# Side-chain swaps in a nanobody designed against MazF

The target is the toxin MazF from Pseudomonadota: MRRGDLVSLPLATVDGAPRLALVIQSDLFAAHPSVTILPVTHEVRNTPLFRVPVNPGERNGLDKPCEVMADKAQTVARSTVGDLLGHLAEEDMLAVSRALAVFLGVV

The starting nanobody, numbered sequentially along its chain, is: QVQLVESGGALVQPGGSLRLSCAASGFTISGGVVRWYRQAPGKEREWVAGMGSGGGYKSYEDSVKGRFTISRDDARNTVYLQMNSLKPEDTAVYYCNVYSRDSYWGQGTQVTVSS

Structure prediction before any mutation:
């Protein structure tokens, strides 16, 4: 499990399906017993300051357009993370990192 | 030696069906994301289908939805693509991919749909 991986959270369901999440925790902390993620939603609102649009792509495992919720960072136990679905492209991860930095006030 | 080997590509008439196989050796597909790509002559390689490590999440490129089905058999270390209602535009070399810690590629199998 690496920063940029798209995973499922089987204990957090949306419409009867496991919630999607994007791993944003640095790989430097891969041994930490928890992991920090951003939720991923199929409910598209086009609010670009803290919702990052991501389309189905070569390696990300998405089958329809989604938004990464940069305003909803959560920390969960690594044992609650389900399946690996894919990995976001570098340009999408850059957009996520920028949105998160803006939301958190670190820029 | 780490290897992915696709098989099952053939010449088939429009409306026909094929089942592609992708056998892994030297590593396990268990815990990895499995994917199929295709490349038609003179075109860029495009993603076709993917399946998450638990087998419960499947995704497909729009033009193949309802016609193609990705599956995996982790015990046999093999990935499959069932292709139904084949069309001439499905003609391509089909590549298997497995993503985990590393990304592994096969060498491809030719599918030709022609009357």
């Amino acid at each position: 499990m690496r920063r940029g991986d798209l995973v499922s959270l089987p204990l957090a369901t949306v419409d009867g399906a496991p919630r999607l999440a994007l791993v944003i925790q640095s790989d430097l902390f891969a041994a930490h017993p928890s992991v920090t993620i951003l939720p991923v939603t199929h409910e598209v609102r086009n609010t670009p300051l803290f919702r990052v649009p991501v389309n189905p792509g070569e390696r990300n495992g998405l089958d329809k357009p989604c938004e990464v919720m940069a305003d909803k960072a959560q920390t969960v136990a690594r044992s609650t993370v389900g399946d690996l679905l894919g990995h976001l492209a570098e340009e999408d991860m850059l957009a996520v990192s920028r949105a998160l930095a803006v939301f958190l006030g670190v820029v | 030696q780490v290897q992915l080997v696709e098989s099952g590509g053939a010449l088939v008439q429009p409306g026909g069906s094929l089942r592609l196989s992708c056998a892994a050796s030297g590593f396990t597909i268990s815990g990895g994301v499995v994917r199929w790509y295709r490349q038609a002559p003179g075109k860029e390689r495009e993603w076709v289908a993917g399946m998450g490590s638990g087998g419960g999440y499947k995704s497909y490129e729009d033009s193949v939805k309802g016609r193609f089905t990705i599956s995996r058999d982790d015990a046999r270390n093999t990935v499959y693509l069932q292709m139904n209602s084949l069309k001439p535009e499905d003609t391509a070399v089909y590549y298997c991919n497995v993503y985990s810690r590393d990304s592994y590629w096969g060498q491809g199998t030719q599918v030709t749909v022609s009357s």

All structures here are predicted, and every effect on binding is computed from them rather than measured.

## Trial 1: G52E and G54R

Swapping in G52E and G54R is predicted to impair binding. In the starting design, our first template, both glycines sit in CDR2: G52 grazes target L84 and L85, while the backbone of G54 hydrogen-bonds to target D83. The variant cannot be placed reliably on MazF. Long, charged side chains may crowd this close approach, but either swap could be responsible.

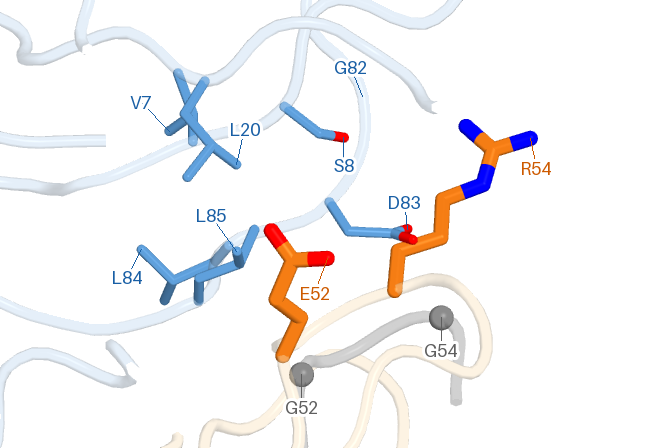
G52E and G54R overlaid on the template's pose near target D83, L84 and L85, with old side chains gray, new ones orange and target residues blue. In every panel, a dashed line is a polar contact in that particular model; only those that persist from model to model count as bonds in the text.

## Trial 2: G54K, Y99I and R101D

The combination of G54K, Y99I and R101D outperforms the template in silico. K54 keeps the backbone hydrogen bond to target D83, and its side chain now lies against target G82 and bonds to that residue's backbone. In CDR3, Y99 had hydrogen-bonded to target D5 and H87 and rested on L84 and H87, whereas I99 leans on target R59. R101 only brushed target R2, and D101 finds no lasting partner.

The whole pose shifts. The backbones of binder S53 and G55 gain hydrogen bonds to target D83, binder R35 moves from the backbone of target R59 to that of E58, and framework Y37 loses its bond to E58. The closer fit of CDR2 around D83 may explain the gain, though no single swap can take the credit. This variant becomes the template.

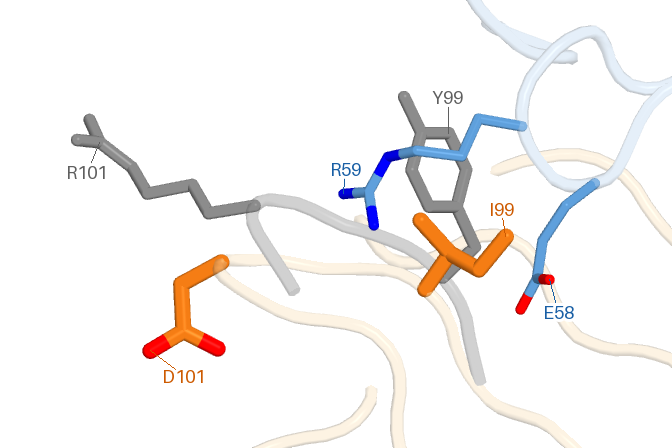
Y99I and R101D near target E58 and R59, with the earlier binder overlaid on the variant's pose.

## Trial 3: K54S and I99Y

Together, K54S and I99Y are predicted to be severely damaging. The template has K54 reaching target G82 and I99 against target R59, but the variant settles into no dependable arrangement. Serine is probably too short to replace the lysine's contacts, and the original tyrosine may not suit the shifted pose. We keep the template.

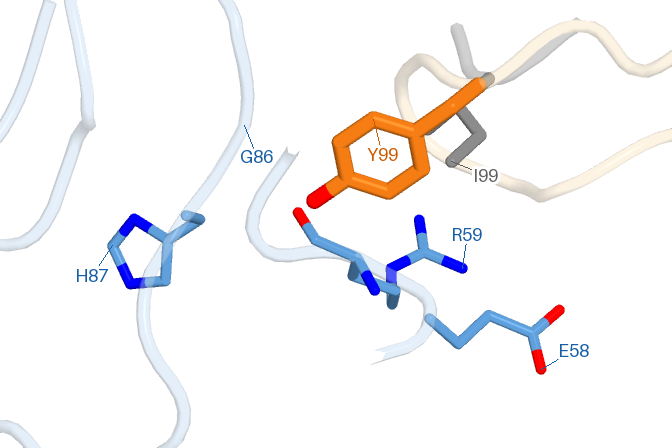
I99Y overlaid on the template's pose, with target E58, R59, G86 and H87.

## Trial 4: V33T, G55I and I99E

With V33T, G55I and I99E, the design underperforms badly in silico and is set aside. In the template, V33 of CDR1 touches target L85, the G55 backbone bonds to target D83, and I99 meets target R59. The variant's position is too uncertain to read contacts from. Any swap could be costly: threonine makes a hydrophobic contact more polar, isoleucine restricts a flexible backbone, and glutamate brings charge near target E58 as well as R59.

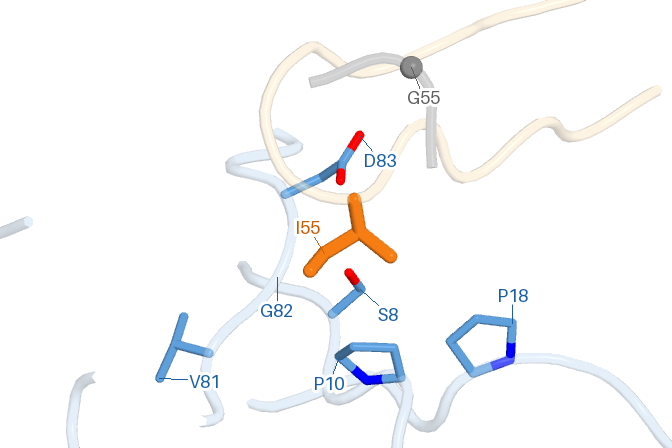
G55I overlaid on the template's pose, near target P10, V81, G82 and D83.

## Trial 5: D102G

D102G is predicted to be neutral. The CDR3 aspartate only skims target R59, and glycine does the same. Opposite charges might suggest a salt bridge, but none is modelled, so removing the carboxylate apparently costs little. The template retains D102.

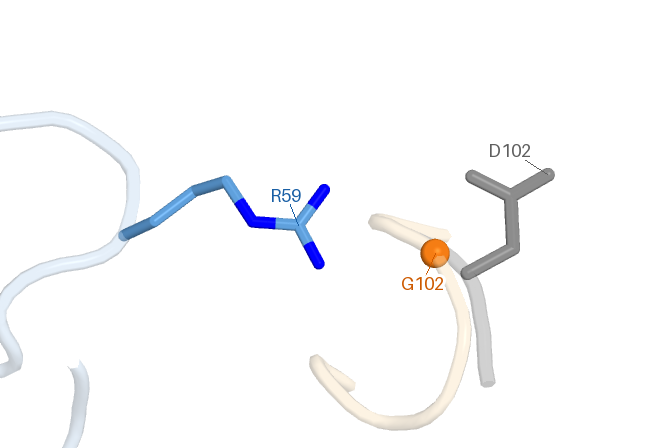
D102G beside target R59.

## Trial 6: V33K and S53I

A large loss of binding is predicted for V33K with S53I. Template V33 contacts target L85. S53 lies against target L84, hydrogen-bonds to its backbone through both main chain and side chain, and makes a backbone bond to target D83. No convincing complex emerges for the variant. Isoleucine cannot supply the side-chain bond, and lysine puts a charge beside a leucine, so both are plausible culprits. Neither is kept.

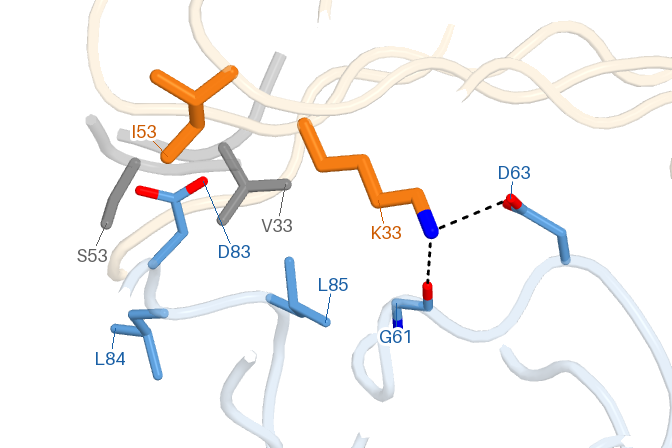
V33K and S53I with target D63, D83, L84 and L85.

## Trial 7: G52S and G55K

The pair G52S and G55K is predicted to be strongly deleterious. Template G52 lightly touches target D83, L84 and L85, and G55 offers its backbone to D83. With both replaced, the binding mode becomes uncertain. Glycine may provide space or backbone geometry that CDR2 needs, although we cannot tell which position matters. Both glycines stay.

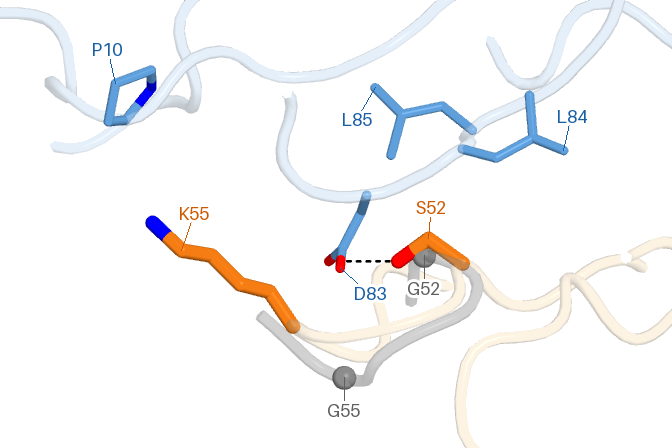
G52S and G55K near target P10, D83, L84 and L85.

## Trial 8: R35I and Y57F

R35I plus Y57F falls far short of the template in silico. Binder R35, in CDR1, hydrogen-bonds to the backbone of target E58. Y57, in CDR2, spreads across target S8, P18, L20, D83 and L85, with its backbone bonded to D83. The variant has no trustworthy placement and is dropped. Phenylalanine preserves the ring while isoleucine abandons the arginine's chemistry, which casts suspicion on R35I without clearing Y57F.

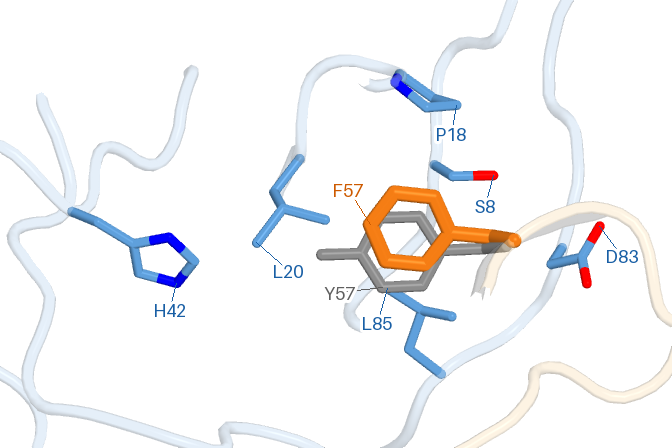
Y57F overlaid on the template's pose, among target S8, P18, L20 and L85.

## Trial 9: Y57D

On its own, Y57D is predicted to impair binding severely. The tyrosine covers a largely nonpolar patch that includes target P18, L20 and L85, and with aspartate the model finds no reliable way to dock. A short carboxylate is probably a poor substitute for that broad ring, especially near the negative charge of target D83. Y57 stays.

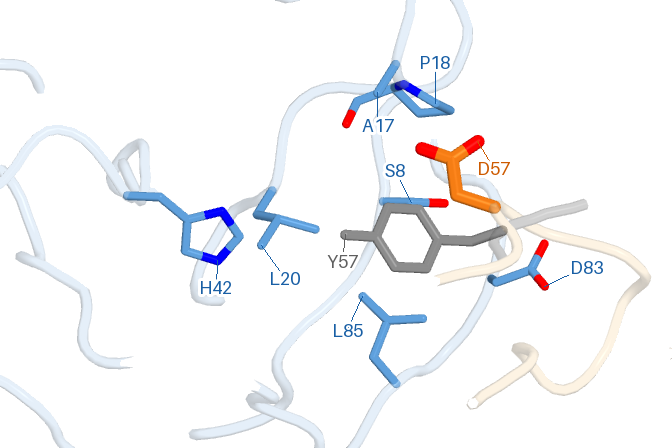
Y57D overlaid on the template's pose, with target S8, P18, L20, D83 and L85.

## Trial 10: V33L and R35L

The double swap V33L and R35L is predicted to be highly damaging. Template V33 rests on target L85 and R35 bonds to the backbone of target E58, but the variant's orientation is unresolved. Leucine cannot donate the arginine's hydrogen bond, and at position 33 it may be too bulky despite being hydrophobic. The template is unchanged.

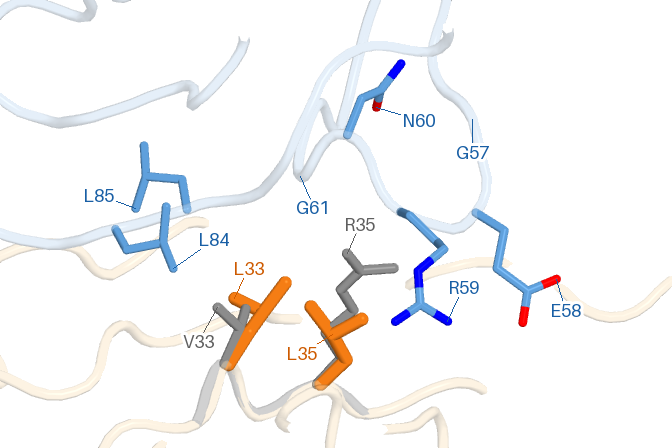
V33L and R35L overlaid on the template's pose, near target E58, R59, L84 and L85.

## Trial 11: I99F and S103I

Introducing I99F and S103I is predicted to improve binding. Where I99 leaned on target R59, F99 reaches target G86 and H87. S103 only grazed target E58 and R59, whereas I103 sits firmly against both. The two CDR3 swaps look complementary: the ring covers the target strand, and isoleucine offers nonpolar surface to the aliphatic parts of the charged loop residues. Their separate shares are unknown, and both join the template.

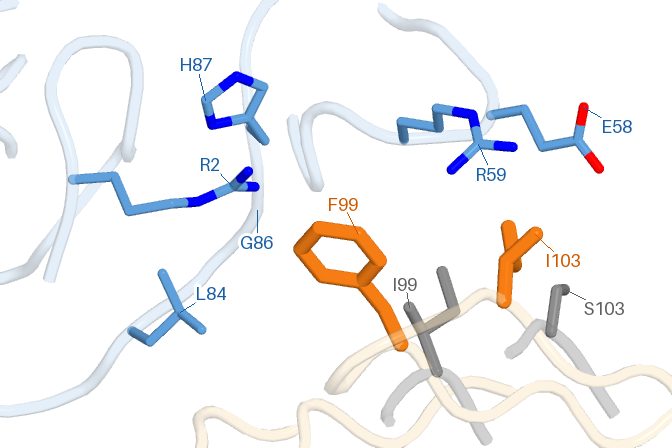
I99F and S103I with target E58, R59, G86 and H87.

## Trial 12: G56T

G56T is predicted to be advantageous. The glycine's backbone already hydrogen-bonds to target D83, and threonine keeps that bond while adding one from its hydroxyl. Since this swap stands alone, the gain belongs to it, most likely because it supplies another donor to a carboxylate that CDR2 already surrounds. T56 is carried forward.

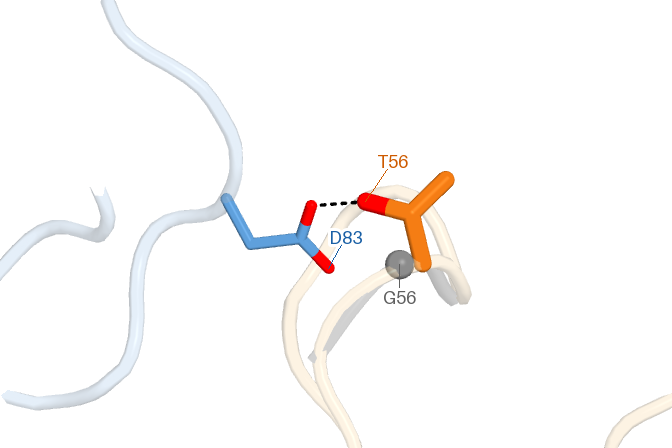
G56T beside target D83.

## Trial 13: Y57M

Y57M underperforms by a wide margin in silico. Methionine preserves the backbone bond to target D83 and still touches target S8, P18, D83 and L85, but loses L20. That change seems small for so large a penalty. Taken with Y57D, it suggests that this site needs the tyrosine's breadth and rigidity, and that hydrophobicity alone is insufficient. The template keeps Y57.

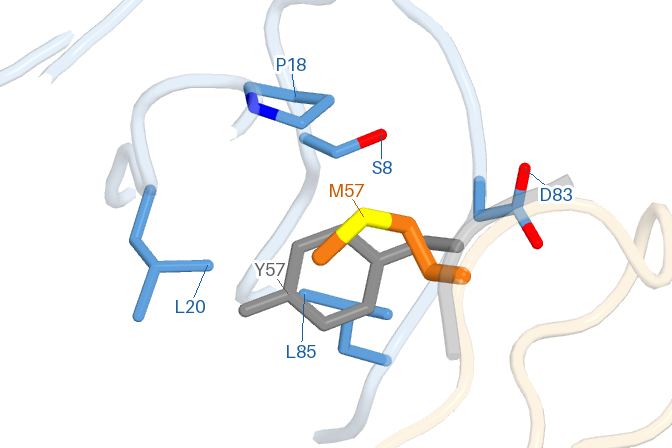
Y57M among target S8, P18, L20, D83 and L85.

## Trial 14: V34L and S53D

Pairing V34L with S53D is predicted to be beneficial. Neither valine nor leucine at position 34 of CDR1 makes lasting contact with MazF. D53 keeps the serine's contact and hydrogen bonds with target L84, but loses the backbone bond to target D83 and brings a like charge close to it. Elsewhere, binder R35 gains contact with target G61. These contacts do not readily explain the improvement, though a subtle repositioning of the loops is possible. Both swaps enter the template.

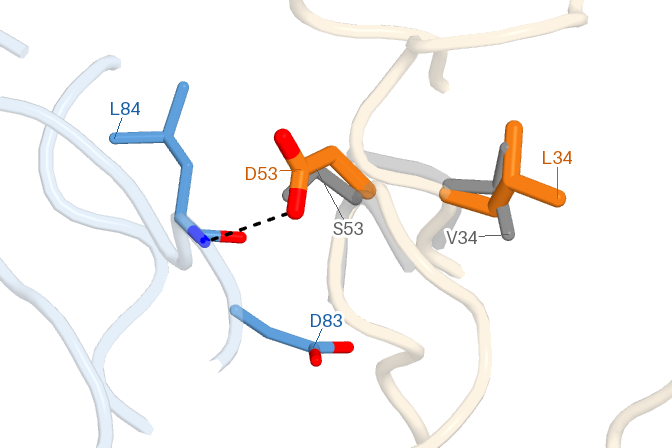
S53D and V34L, with target D83 and L84.

## Trial 15: T56G and I103S

Reverting with T56G and I103S is predicted to be deleterious. G56 retains only the backbone bond to target D83, and S103 merely brushes target R59 where isoleucine lay against both E58 and R59. Binder R35 also loses contact with target G61, as does binder K54 with the D83 side it rested against. The result agrees with trial 12 on the value of T56, but does not isolate position 103. T56 and I103 remain.

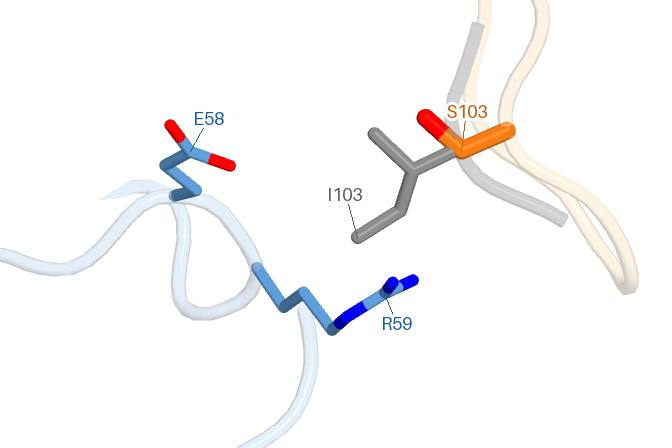
I103S beside target E58 and R59.

## Trial 16: I103V

I103V is predicted to be tolerated, with essentially no change in binding. Valine still contacts target R59 but no longer reaches E58. This residue's contact with E58 therefore seems dispensable, and a smaller branched side chain will serve. With nothing gained, the template keeps isoleucine.

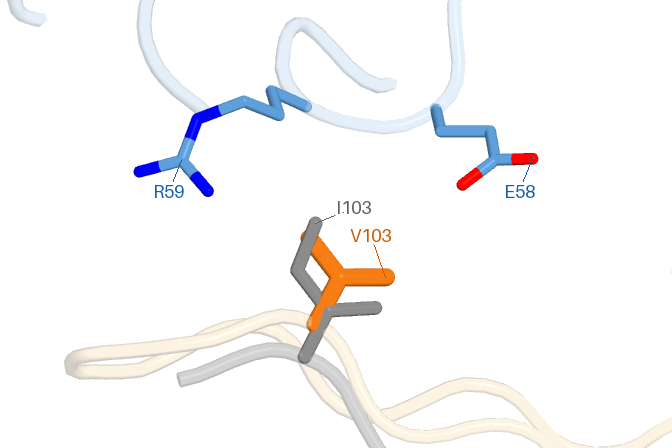
I103V beside target E58 and R59.

## Trial 17: V33I and R35M

For V33I with R35M, the prediction is a severe impairment of binding. In the current template, V33 nestles against target L84 and L85, while R35 touches target G61 and hydrogen-bonds to the backbones of target E58, R59 and L85. The variant yields no credible binding geometry. Methionine has much of arginine's length but cannot bridge loop and strand with those bonds, and the larger isoleucine may add crowding. Neither swap is adopted.

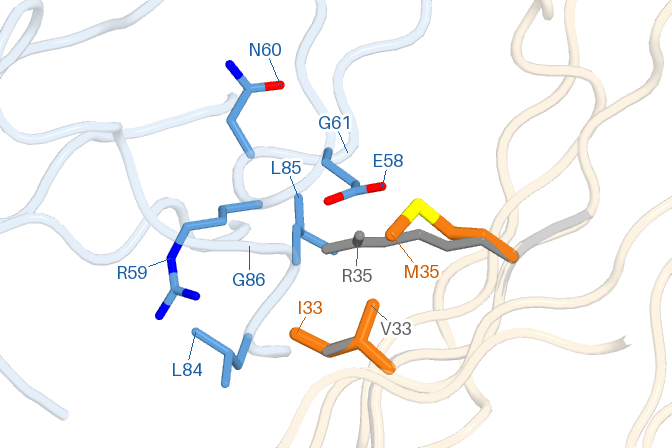
R35M and V33I overlaid on the template's pose, near target E58, R59, G61, L84 and L85.

## The final design

The best design overall comes from trial 14: QVQLVESGGALVQPGGSLRLSCAASGFTISGGVLRWYRQAPGKEREWVAGMGDKGTYKSYEDSVKGRFTISRDDARNTVYLQMNSLKPEDTAVYYCNVFSDDIYWGQGTQVTVSS

It carries V34L, S53D, G54K, G56T, Y99F, R101D and S103I. It far outperforms the starting nanobody in silico, and its interface is predicted with confidence.

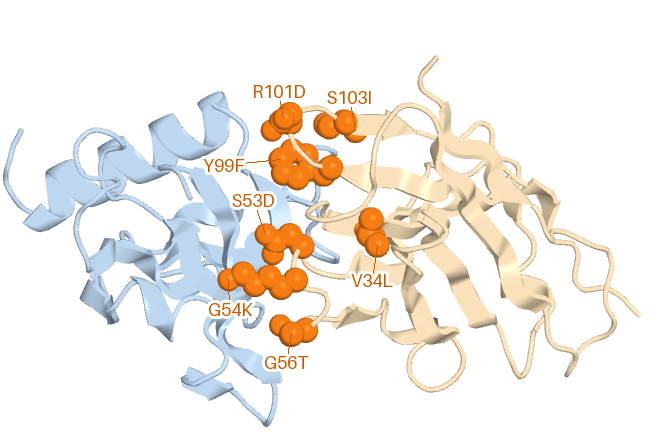
The whole final complex, with the target pale blue, the binder pale orange and side chains that differ from the start as orange spheres.

## What MazF wants from a binder

The predictions favor a CDR2 that fits closely along the target strand from G82 to L85. Binder residues 54 to 57 direct backbone hydrogen bonds at target D83, T56 adds a hydroxyl, and K54 reaches target G82. Position 53 does well with a short polar side chain, serine or aspartate, that bonds to the backbone of target L84. Position 57 favors tyrosine over the patch formed by target S8, P18, L20 and L85, and both aspartate and methionine are strongly disfavored there.

In CDR1, the models favor a compact V33 against target L84 and L85, and R35 linking the backbone of the target's E58–R59 loop to that strand. In CDR3, they favor phenylalanine at 99 against target R59, G86 and H87, with isoleucine or valine at 103, while position 102 accepts aspartate or glycine. Framework W47 and W105 complete the interface at target D63 and E58, respectively, but were never varied.

The changes to avoid are hydrophobic replacements for R35 and substitutions of V33, G52 or G55. Every variant containing one is predicted to bind less well, although each carried other swaps too, so these warnings are less certain than the one for Y57.